Interviewer: The target is a thioredoxin-like fold domain-containing protein from Coriobacteriia, and the binder is a nanobody.
Target sequence: MEIEYITRAGCPSCEAYRRAVIEPLSEEYPGRVRVHRAWDGFMERLNNAERITRVPMVVVTDGGREVMRLLEMPTLERLEDILEPA
Starting binder sequence: QVQLVESGGGLVQAGGSLRLSCGASGTTSGITIMGWYRQASGKQRELVASIGRRGGTKYADSVKGRFTISRDNAKNTVYLQMNSLKPEDTAVYYCKAVVYYRGQVYDYWGQGTQVTVSS

The two are predicted to dock like this:
């Protein structure tokens, strides 16, 4: 399983979460955590990204397929458990 | 609230070693990463090393191969083993803990410990 973090420019809470949760997670699980930007300028113009209703967002994938979408920002421990179910 | 207490700083000759410790107390369950920063006189504080809950580490290029960060989760303590010390390592070393709690991020800093490396 992999973690996909959807963020945007100019978002202090996105950067805070990235620093506190996503960056540590990425160091613990190299190659299993990816950071994606929503379209730059999207928040100022409506376009095809209307299906993205919230930023920041965490998506869990398995083999490239979305298996879960987390709108409430998970704790580091929650993401660790997702990546290492044992 | 998290309280951080550093120890282990001091004066050492170039080529020598020091081991810094940082103990965390208080509400420590939300700590996501701990690390060491340093600030030399007249400079900005810079990352030296950080360590995650499961042992993932990050180092500044200037200390790779010489410094080792480790963590004792049972004691909520991080250590910085500093070997092959150089005069440019002279700085105040600060422990930092990052906490994620109830959707909020908090940074906690220790008071700092002086490391002085002489020739």
């Amino acid at each position: 399983m992999e973690i996909e973090y959807i963020t945007r420019a100019g978002c202090p809470s996105c950067e805070a979460y990235r620093r506190a949760v996503i960056e540590p997670l990425s160091e613990e699980y190299p190659g299993r955590v990816r950071v994606h930007r929503a379209w730059d300028g999207f928040m100022e113009r409506l376009n095809n990204a209307e299906r993205i209703t919230r930023v920041p967002m965490v998506v869990v994938t398995d083999g490239g397929r979305e298996v879960m979408r987390l709108l409430e920002m998970p704790t580091l421990e929650r993401l660790e458990d997702i990546l290492e179910p044992a | 609230q998290v309280q951080l207490v550093e120890s282990g700083g001091g004066l050492v000759q170039a080529g020598g070693s020091l081991r810094l410790s940082c103990g965390a107390s208080g509400t420590t369950s939300g700590i996501t990463i701990m690390g060491w920063y340093r600030q030399a006189s007249g400079k900005q504080r810079e990352l030296v090393a950080s360590i995650g809950r499961r042992g993932g580490t990050k180092y500044a290029d200037s200390v790779k191969g010489r410094f080792t960060i480790s963590r004792d989760n049972a004691k909520n303590t991080v250590y910085l083993q500093m070997n092959s010390l150089k005069p440019e390592d002279t700085a105040v070393y600060y422990c930092k803990a990052v906490v994620y709690y109830r959707g909020q991020v908090y940074d906690y800093w220790g008071q700092g410990t002086q490391v002085t490396v002489s020739s």
Where do the two meet?

Designer: Mostly on the target's helices. One part of the site is small and nonpolar, with Ala16, Ala20, Val21, Pro24 and Leu76. Around it sit acidic residues, Glu27, Glu28, Glu77, Glu80, Asp81 and Glu84, plus the basic Arg19. All three binder loops, CDR1, CDR2 and CDR3, take part. Numbering simply counts along each chain. Nothing here was measured: every structure and every effect is computed.

Interviewer: Take the first mutant, with lysine in place of Arg53 and histidine in place of Thr57, both in the binder's CDR2. Would these edits hurt how the binder sticks to the target?

Designer: In the start, Arg53 bonds through its backbone to target Glu28, packs on Leu76 and forms a salt bridge with Glu80. Thr57 only grazes Glu27. Yes, the pair is predicted to hurt. The model offers no dependable placement for the mutant, so its new contacts can't be read. Lysine keeps the positive charge, so a loss of charge at 53 can't be the explanation.

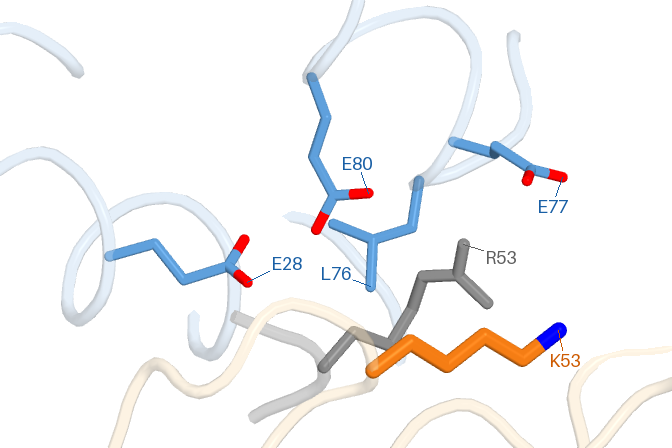
Close-up of lysine in place of binder Arg53, with the old side chain gray, the new one orange and target residues Glu28, Leu76, Glu77 and Glu80 blue. Each close-up shows one of several predicted models, with close polar atoms joined by dashes; the text follows the consensus of the predictions, so the two can differ.

Interviewer: The start remains the current lead, then. Now lysine replaces Arg53 again, this time with proline in place of Gly56, also in CDR2. Is this a stronger binder than the current lead, or a weaker one?

Designer: Arg53 has the contacts just described, and Gly56 lies lightly against target Glu27 and Glu28. A weaker one, by prediction. Again the pose is too uncertain to interpret. Proline is rigid, which may suit this loop badly, but the two edits can't be separated.

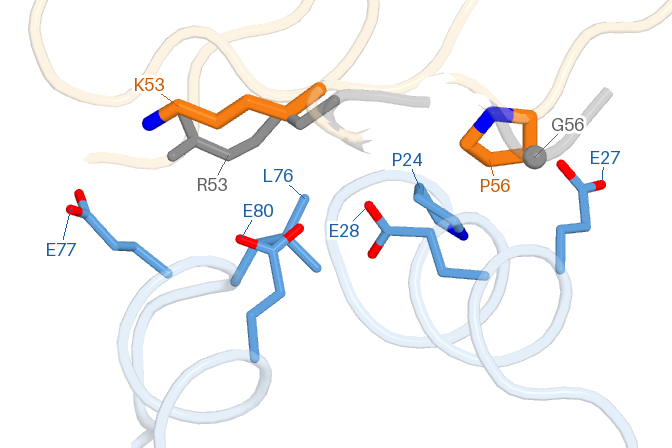
Close-up of lysine in place of Arg53 and proline in place of Gly56, with target residues Pro24, Glu27, Glu28, Leu76, Glu77 and Glu80.

Interviewer: Next, alanine in place of Gly56 and valine in place of Lys58, both in CDR2. Would that disrupt binding to the target?

Designer: Gly56 makes only that light contact, while Lys58 forms a salt bridge with target Glu23. Yes, binding is predicted to be disrupted, and the start stays in the lead. No trustworthy interface emerges for the mutant. Valine carries no charge, so it can't replace the salt bridge, a likely part of the loss.

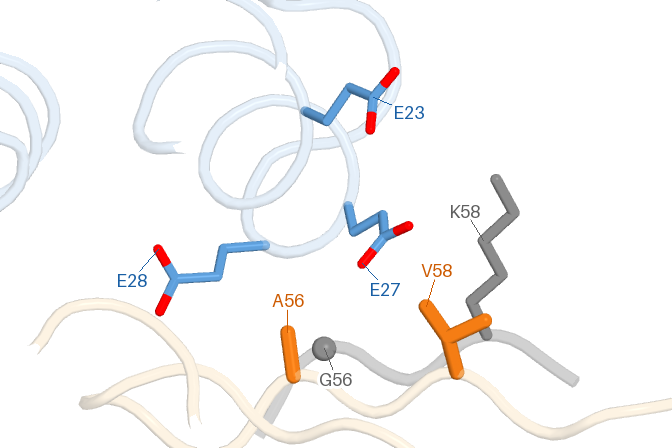
Close-up of alanine in place of Gly56 and valine in place of Lys58, with target residues Glu23, Glu27 and Glu28.

Interviewer: What about tyrosine in place of Gly56, together with asparagine in place of Tyr100 in CDR3? Would it hurt?

Designer: Tyr100 packs on target Tyr17, Val21 and Thr75, and its side chain bonds to the backbone of Met73. Gly56 is still a light touch. Yes, it's expected to hurt, and the lead is unchanged. The mutant's binding mode is left unresolved. Asparagine is smaller and has no aromatic ring, so it probably packs less well.

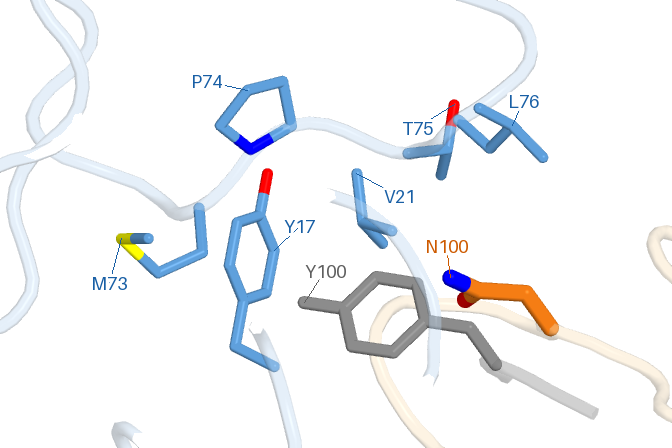
Close-up of asparagine in place of Tyr100, with target residues Tyr17, Val21, Met73, Pro74, Thr75 and Leu76.

Interviewer: Now alanine goes in twice, in place of Gly30 in CDR1 and Val105 in CDR3. Stronger or weaker than the current lead?

Designer: Gly30 has no steady contact with the target; Val105 packs on target Ala16 and Ala20. A stronger one, and by a wide predicted margin, so both edits are carried forward. Ala105 keeps only the contact with Ala16, and Tyr100 lets go of Thr75. In exchange, CDR2 gains hydrogen bonds: Ser50 to Glu27, and the backbones of Gly55 and Gly56 to Glu28. The smaller side chain at 105 may allow a better overall fit, though the edits came together.

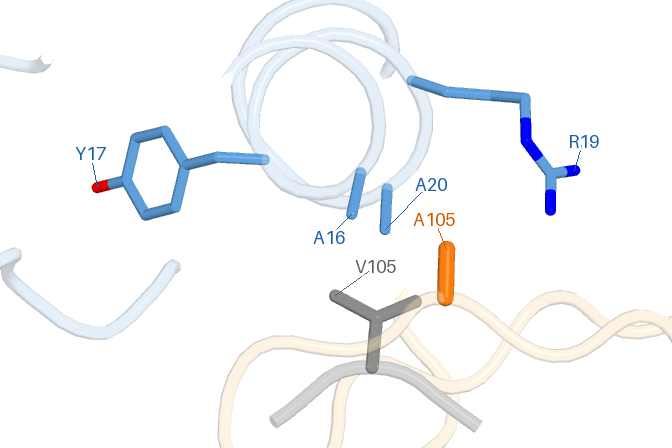
Close-up of alanine in place of Val105, with target residues Ala16, Tyr17, Arg19 and Ala20.

Interviewer: On that new lead, serine replaces Thr32 in CDR1 and arginine replaces Gly52 in CDR2. Would this disrupt binding?

Designer: Thr32 bonds through its side chain to the backbone of target Ala20 and packs on Ala20 and Leu76. Gly52 sits at the edge of Glu28. Yes, binding is predicted to be badly disrupted, so the lead holds. The model can't place this mutant with any certainty. Arginine's charge should suit Glu28, so its bulk is the likelier problem at 52.

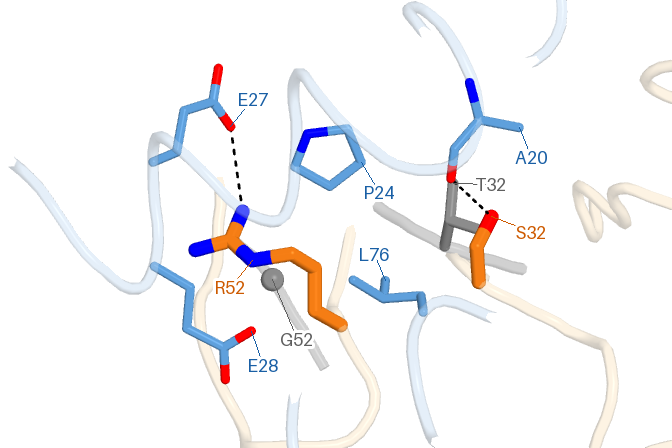
Close-up of serine in place of Thr32 and arginine in place of Gly52, with target residues Ala20, Pro24, Glu27, Glu28 and Leu76.

Interviewer: Alanine in place of Arg53, and phenylalanine in place of Asp107 in CDR3. Would that hurt?

Designer: In the current lead Arg53 packs on target Leu76, Glu77 and Glu80 and forms salt bridges with both glutamates. Asp107 has a salt bridge with Arg19. Yes, it's predicted to hurt severely, and the lead stays. Where the new side chains go is unclear. Neither can carry a charge, so those salt bridges have no replacement.

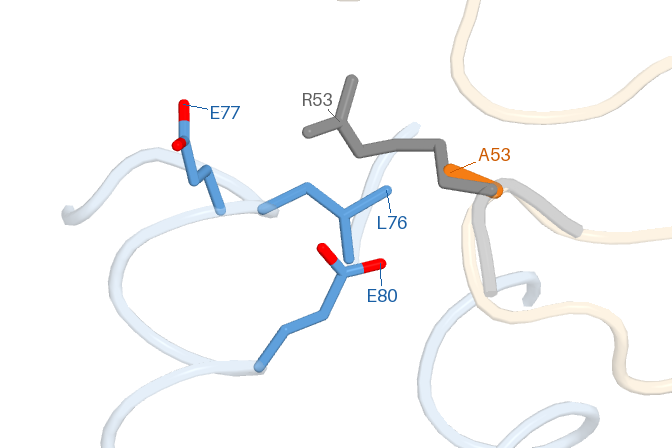
Close-up of alanine in place of Arg53, laid onto the earlier design's pose, with target residues Leu76, Glu77 and Glu80.

Interviewer: Lysine in place of Ser50 in CDR2, with asparagine in place of Asp107. A stronger binder or a weaker one?

Designer: Ser50 hydrogen-bonds to target Glu27, and Asp107 pairs with Arg19. Much weaker, according to the predictions; neither edit is kept. There is no reliable view of the altered interface. Asparagine is close to aspartate in size but neutral, so losing the charge opposite Arg19 is a plausible contributor.

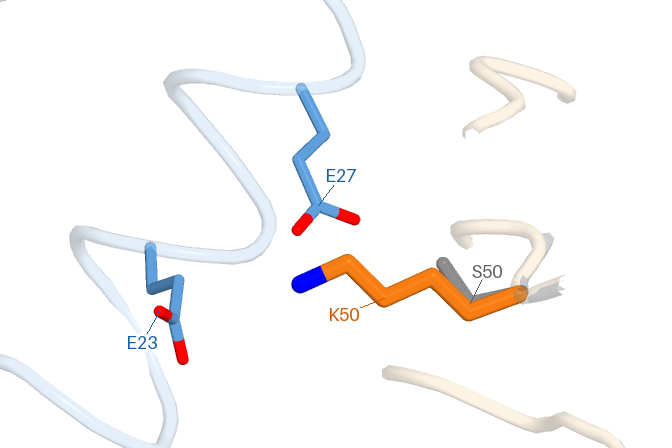
Close-up of lysine in place of Ser50, laid onto the earlier design's pose, with target residues Glu23 and Glu27.

Interviewer: Alanine in place of Gly56 returns, now with aspartate in place of Val98 in CDR3. Does this disrupt binding?

Designer: In the current lead the Gly56 backbone bonds to target Glu28, and Val98 packs on Ala20. Yes, the modelled effect is a large disruption, and the lead is unchanged. The new contacts remain unknown. A charged aspartate is a poor match for nonpolar Ala20, which may explain some of it.

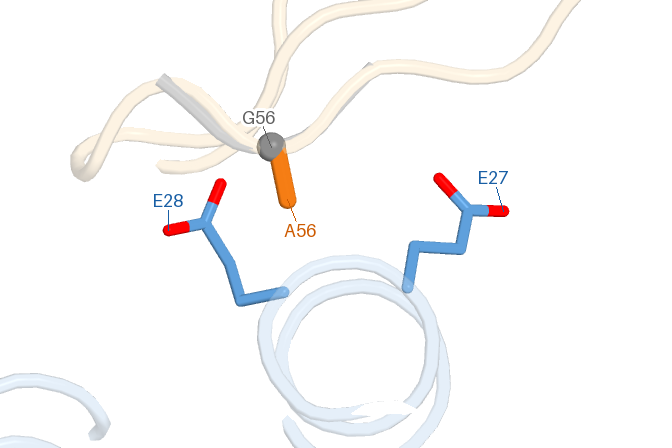
Close-up of alanine in place of Gly56, laid onto the earlier design's pose, with target residues Glu27 and Glu28.

Interviewer: Phenylalanine in place of Arg54 in CDR2, and proline in place of Tyr106 in CDR3. Would it hurt?

Designer: Arg54 is busy. Its backbone bonds to target Glu28, while its side chain bonds to the backbone of Glu80, packs there, and forms salt bridges with Glu80 and Asp81. Tyr106 just brushes Arg19. Yes, a large loss is predicted, and Arg54 and Tyr106 stay. The computed pose is not firm enough to describe. Phenylalanine has no charge to offer those acids.

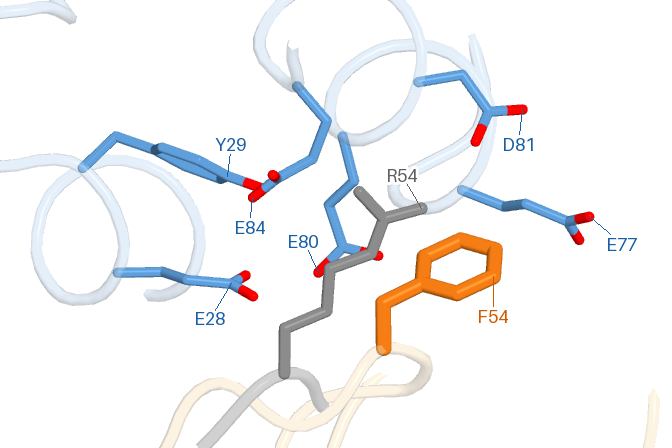
Close-up of phenylalanine in place of Arg54, with target residues Glu28, Tyr29, Glu77, Glu80, Asp81 and Glu84.

Interviewer: Lysine in place of Arg53 once more, now with arginine in place of Gly56. Stronger or weaker?

Designer: Arg53 has its salt bridges with target Glu77 and Glu80, and Gly56 its backbone bond to Glu28. Far weaker, by prediction, so the lead stands. No settled arrangement comes out of the model. Total positive charge actually rises beside an acidic surface, so charge alone doesn't account for this; the bulk at 56 might.

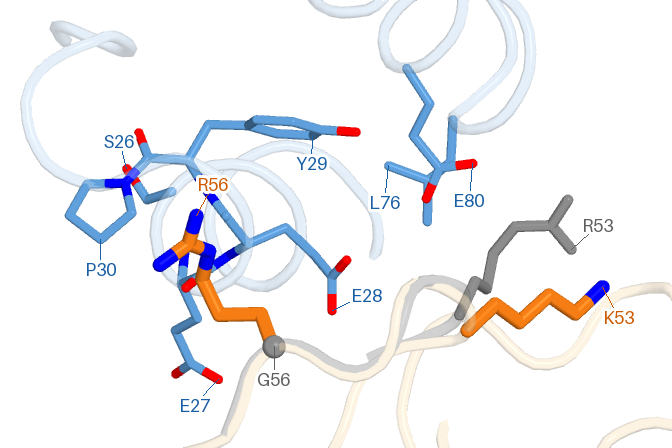
Close-up of lysine in place of Arg53 and arginine in place of Gly56, laid onto the earlier design's pose, with target residues Ser26, Glu27, Glu28, Tyr29, Pro30, Leu76 and Glu80.

Interviewer: Leucine in place of Thr32, and phenylalanine in place of Tyr100. Would these edits disrupt binding?

Designer: Thr32 holds the backbone of target Ala20 and packs on Ala20 and Leu76. Tyr100 now packs on Ala16, Tyr17, Ala20 and Val21. Yes, strongly, the predictions say, and both edits are dropped. The resulting contacts can't be trusted. Leucine's side chain can't form the hydrogen bond that threonine makes, a probable cost.

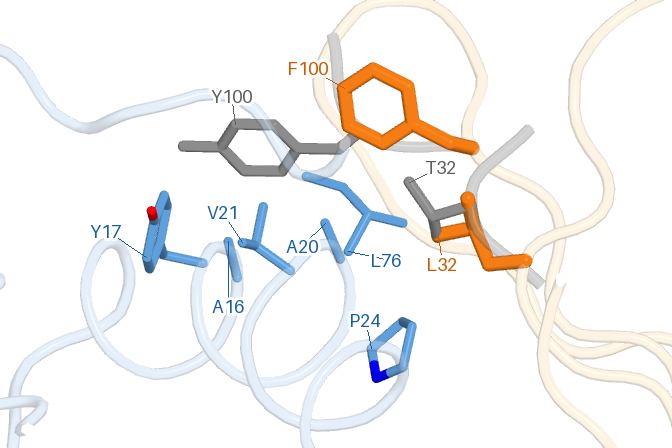
Close-up of leucine in place of Thr32 and phenylalanine in place of Tyr100, with target residues Ala16, Tyr17, Ala20, Val21, Pro24 and Leu76.

Interviewer: Arginine in place of Gly52 again, with proline in place of Val98. Does it hurt?

Designer: Gly52 is at the margin of target Glu28, and Val98 packs on Ala20. Yes, it's predicted to hurt a great deal, leaving the lead as it was. The mutant's interface stays undefined. As before, arginine's size at 52 is a possible cause, but proline at 98 can't be ruled out.

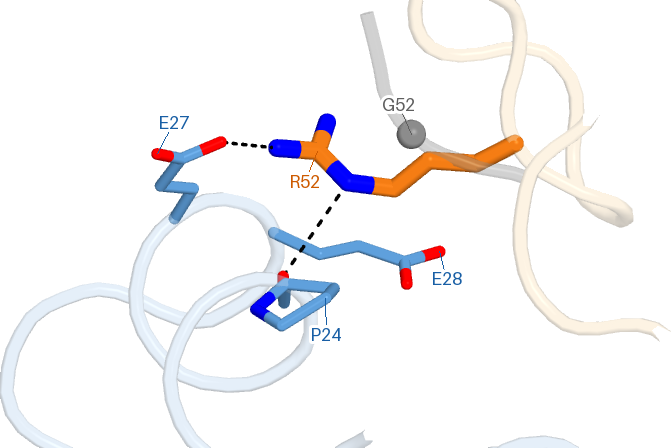
Close-up of arginine in place of Gly52, with target residues Pro24, Glu27 and Glu28.

Interviewer: Leucine in place of Ile33 in CDR1, and alanine in place of Gly56. A stronger binder or a weaker one?

Designer: Ile33 packs on target Pro24, and the Gly56 backbone bonds to Glu28. A stronger one, by a plain predicted margin, so both edits join the lead. Leu33 still packs on Pro24, and Ala56 packs on Glu27 and Glu28. But the hydrogen bonds from Ser50 and from the backbones of Gly55 and residue 56 disappear, as does Lys58's packing on Glu27. The contacts alone don't explain the gain.

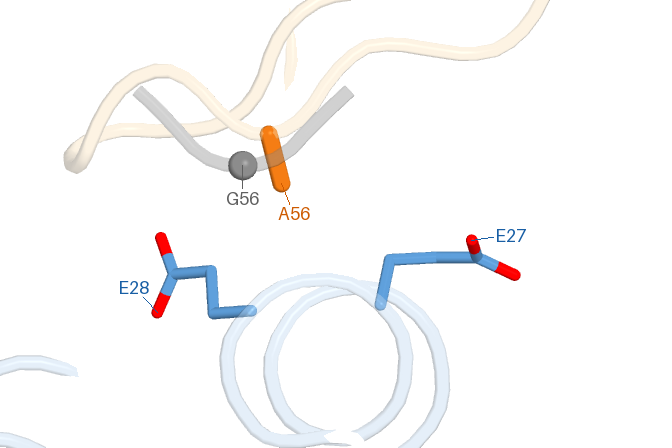
Close-up of alanine in place of Gly56, with target residues Glu27 and Glu28.

Interviewer: From there, tryptophan in place of Leu33 and threonine in place of Val98. Would this disrupt binding?

Designer: Leu33 packs on target Pro24, and Val98 on Ala20. Yes, binding is predicted to weaken, and the lead is kept. Yet Trp33 still packs on Pro24 and Thr98 still packs on Ala20, so the contacts give no clear reason.

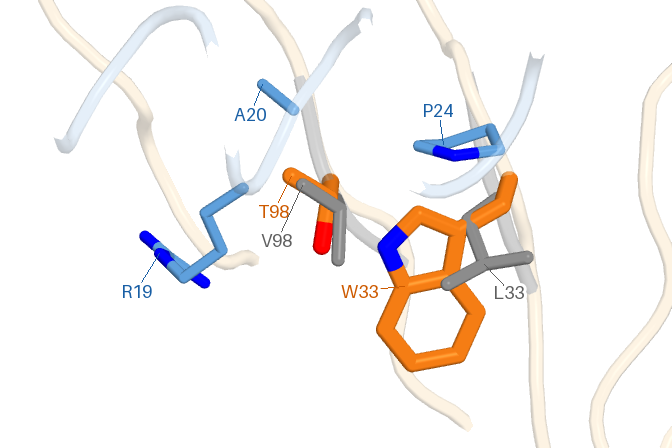
Close-up of threonine in place of Val98 and tryptophan in place of Leu33, with target residues Arg19, Ala20 and Pro24.

Interviewer: Phenylalanine in place of Thr32, and arginine in place of Ala105. Would it hurt?

Designer: Thr32 has its bond to the backbone of target Ala20 and its packing on Ala20 and Leu76; Ala105 packs on Ala16. Yes, a large loss is predicted, and neither edit is kept. The whole pose shifts. Phe32 moves to Pro24 and Glu28, and Arg105 forms a salt bridge with Glu27, but Arg53 loses its backbone bond to Glu28 and its packing on Leu76 and Glu77. Two much larger side chains probably don't fit the old arrangement.

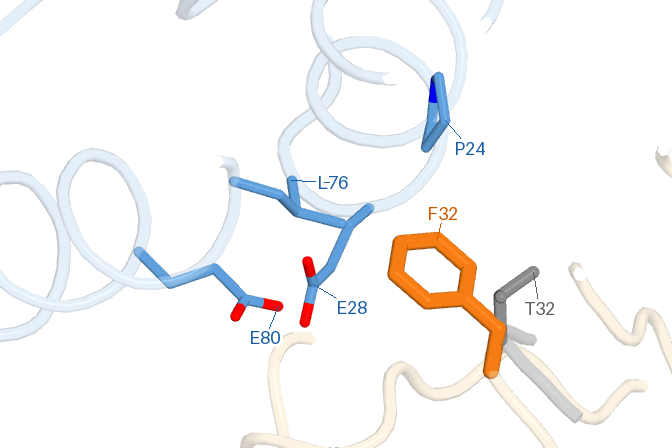
Close-up of phenylalanine in place of Thr32, with the old binder laid onto the new pose and target residues Pro24, Glu28, Leu76 and Glu80.

Interviewer: Serine in place of Thr32, with isoleucine in place of Arg54. Stronger or weaker than the current lead?

Designer: Thr32's contacts are unchanged. Arg54 has its backbone bond to target Glu28, packs on Glu28, Glu80 and Glu84, and forms a salt bridge with Glu84. Far weaker, by prediction, so the lead stays put. Ser32 keeps the bond to Ala20 but loses the packing. Ile54 keeps the backbone bond and packs on Glu28 and Tyr29, but being uncharged it can't form the salt bridge, a likely share of the loss.

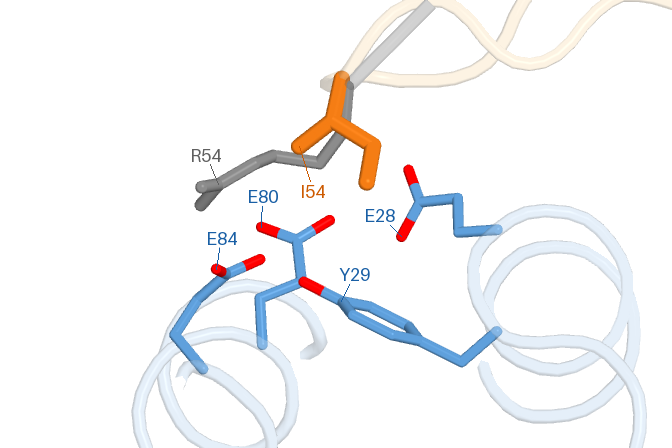
Close-up of isoleucine in place of Arg54, with target residues Glu28, Tyr29, Glu80 and Glu84.

Interviewer: Phenylalanine in place of Lys58, and leucine in place of Gly103 in CDR3. Would that disrupt binding?

Designer: Lys58 currently makes slight contact with target Glu27, and Gly103 with Ser13 and Ala16. Yes, a severe disruption is predicted, and both edits are discarded. The model gives no clear picture of what replaces those contacts. Phenylalanine gives up a positive charge close to an acid, which probably doesn't help.

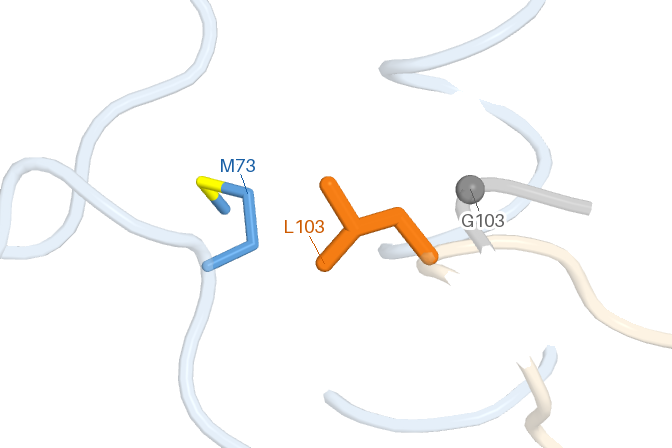
Close-up of leucine in place of Gly103, laid onto the earlier design's pose, with target residue Met73.

Interviewer: And glutamine in place of Leu33, with leucine in place of Val98. Would it hurt how the binder sticks?

Designer: Leu33 packs on target Pro24, and Val98 on Ala20. No, it should help, by a plain predicted margin, and both edits are carried forward. Gln33 hydrogen-bonds to Glu27, Leu98 packs on Arg19 as well as Ala20, and Lys58 gains a salt bridge with Glu27, while Ala56 lets go of Glu27. A polar side chain at 33 plausibly suits Glu27 better than leucine, though the edits weren't tested apart.

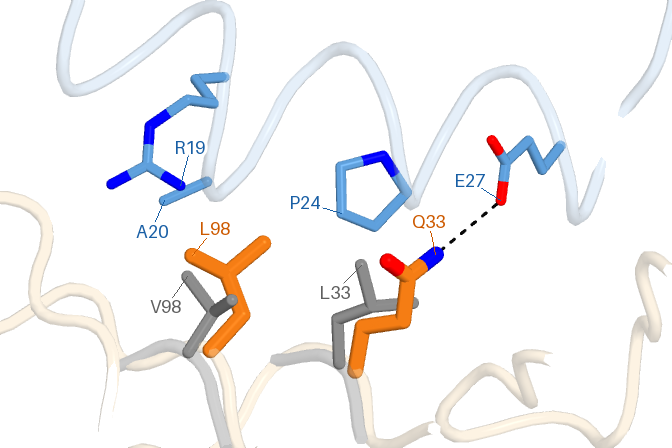
Close-up of leucine in place of Val98 and glutamine in place of Leu33, with target residues Arg19, Ala20, Pro24 and Glu27.

Interviewer: Which design finishes as the best?

Designer: That last mutant. It carries alanine at 30, 56 and 105, glutamine at 33 and leucine at 98, and is predicted to bind far better than the start.
Final binder sequence: QVQLVESGGGLVQAGGSLRLSCGASGTTSAITQMGWYRQASGKQRELVASIGRRGATKYADSVKGRFTISRDNAKNTVYLQMNSLKPEDTAVYYCKALVYYRGQAYDYWGQGTQVTVSS

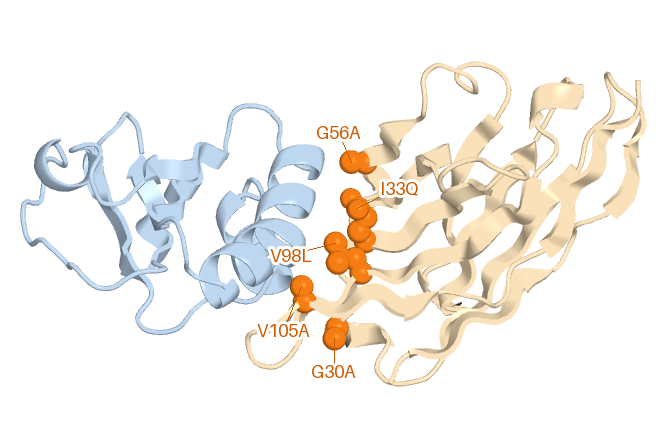
The whole final complex, with the target pale blue, the binder pale orange and the side chains that differ from the start shown as orange spheres.

Interviewer: So what does this target want from a binder?

Designer: The predictions favor positive charge in CDR2 facing the target's acids. Arg53 and Arg54 reach Glu80, with Arg54 also pairing with Asp81 and Glu84, and Lys58 pairs with Glu27. Every replacement tried at these three fares worse, even lysine at 53. In CDR3, keep Asp107 opposite the target's Arg19, and keep Tyr100 against Ala16, Tyr17, Ala20 and Val21.

Thr32 looks well matched to Ala20 and Leu76; serine, leucine and phenylalanine all come with losses. At 33, leucine and then glutamine arrive with gains, and tryptophan with a loss. At 98, leucine looks favorable, while aspartate, proline and threonine don't. Position 105 seems to want something small like alanine, not arginine.

Avoid bulk at 52, and avoid proline, tyrosine or arginine at 56. Alanine at 56 is less certain: it appears in one gain and two losses, each with a different partner. That caution applies throughout, because every mutant carries two edits and no single effect is isolated.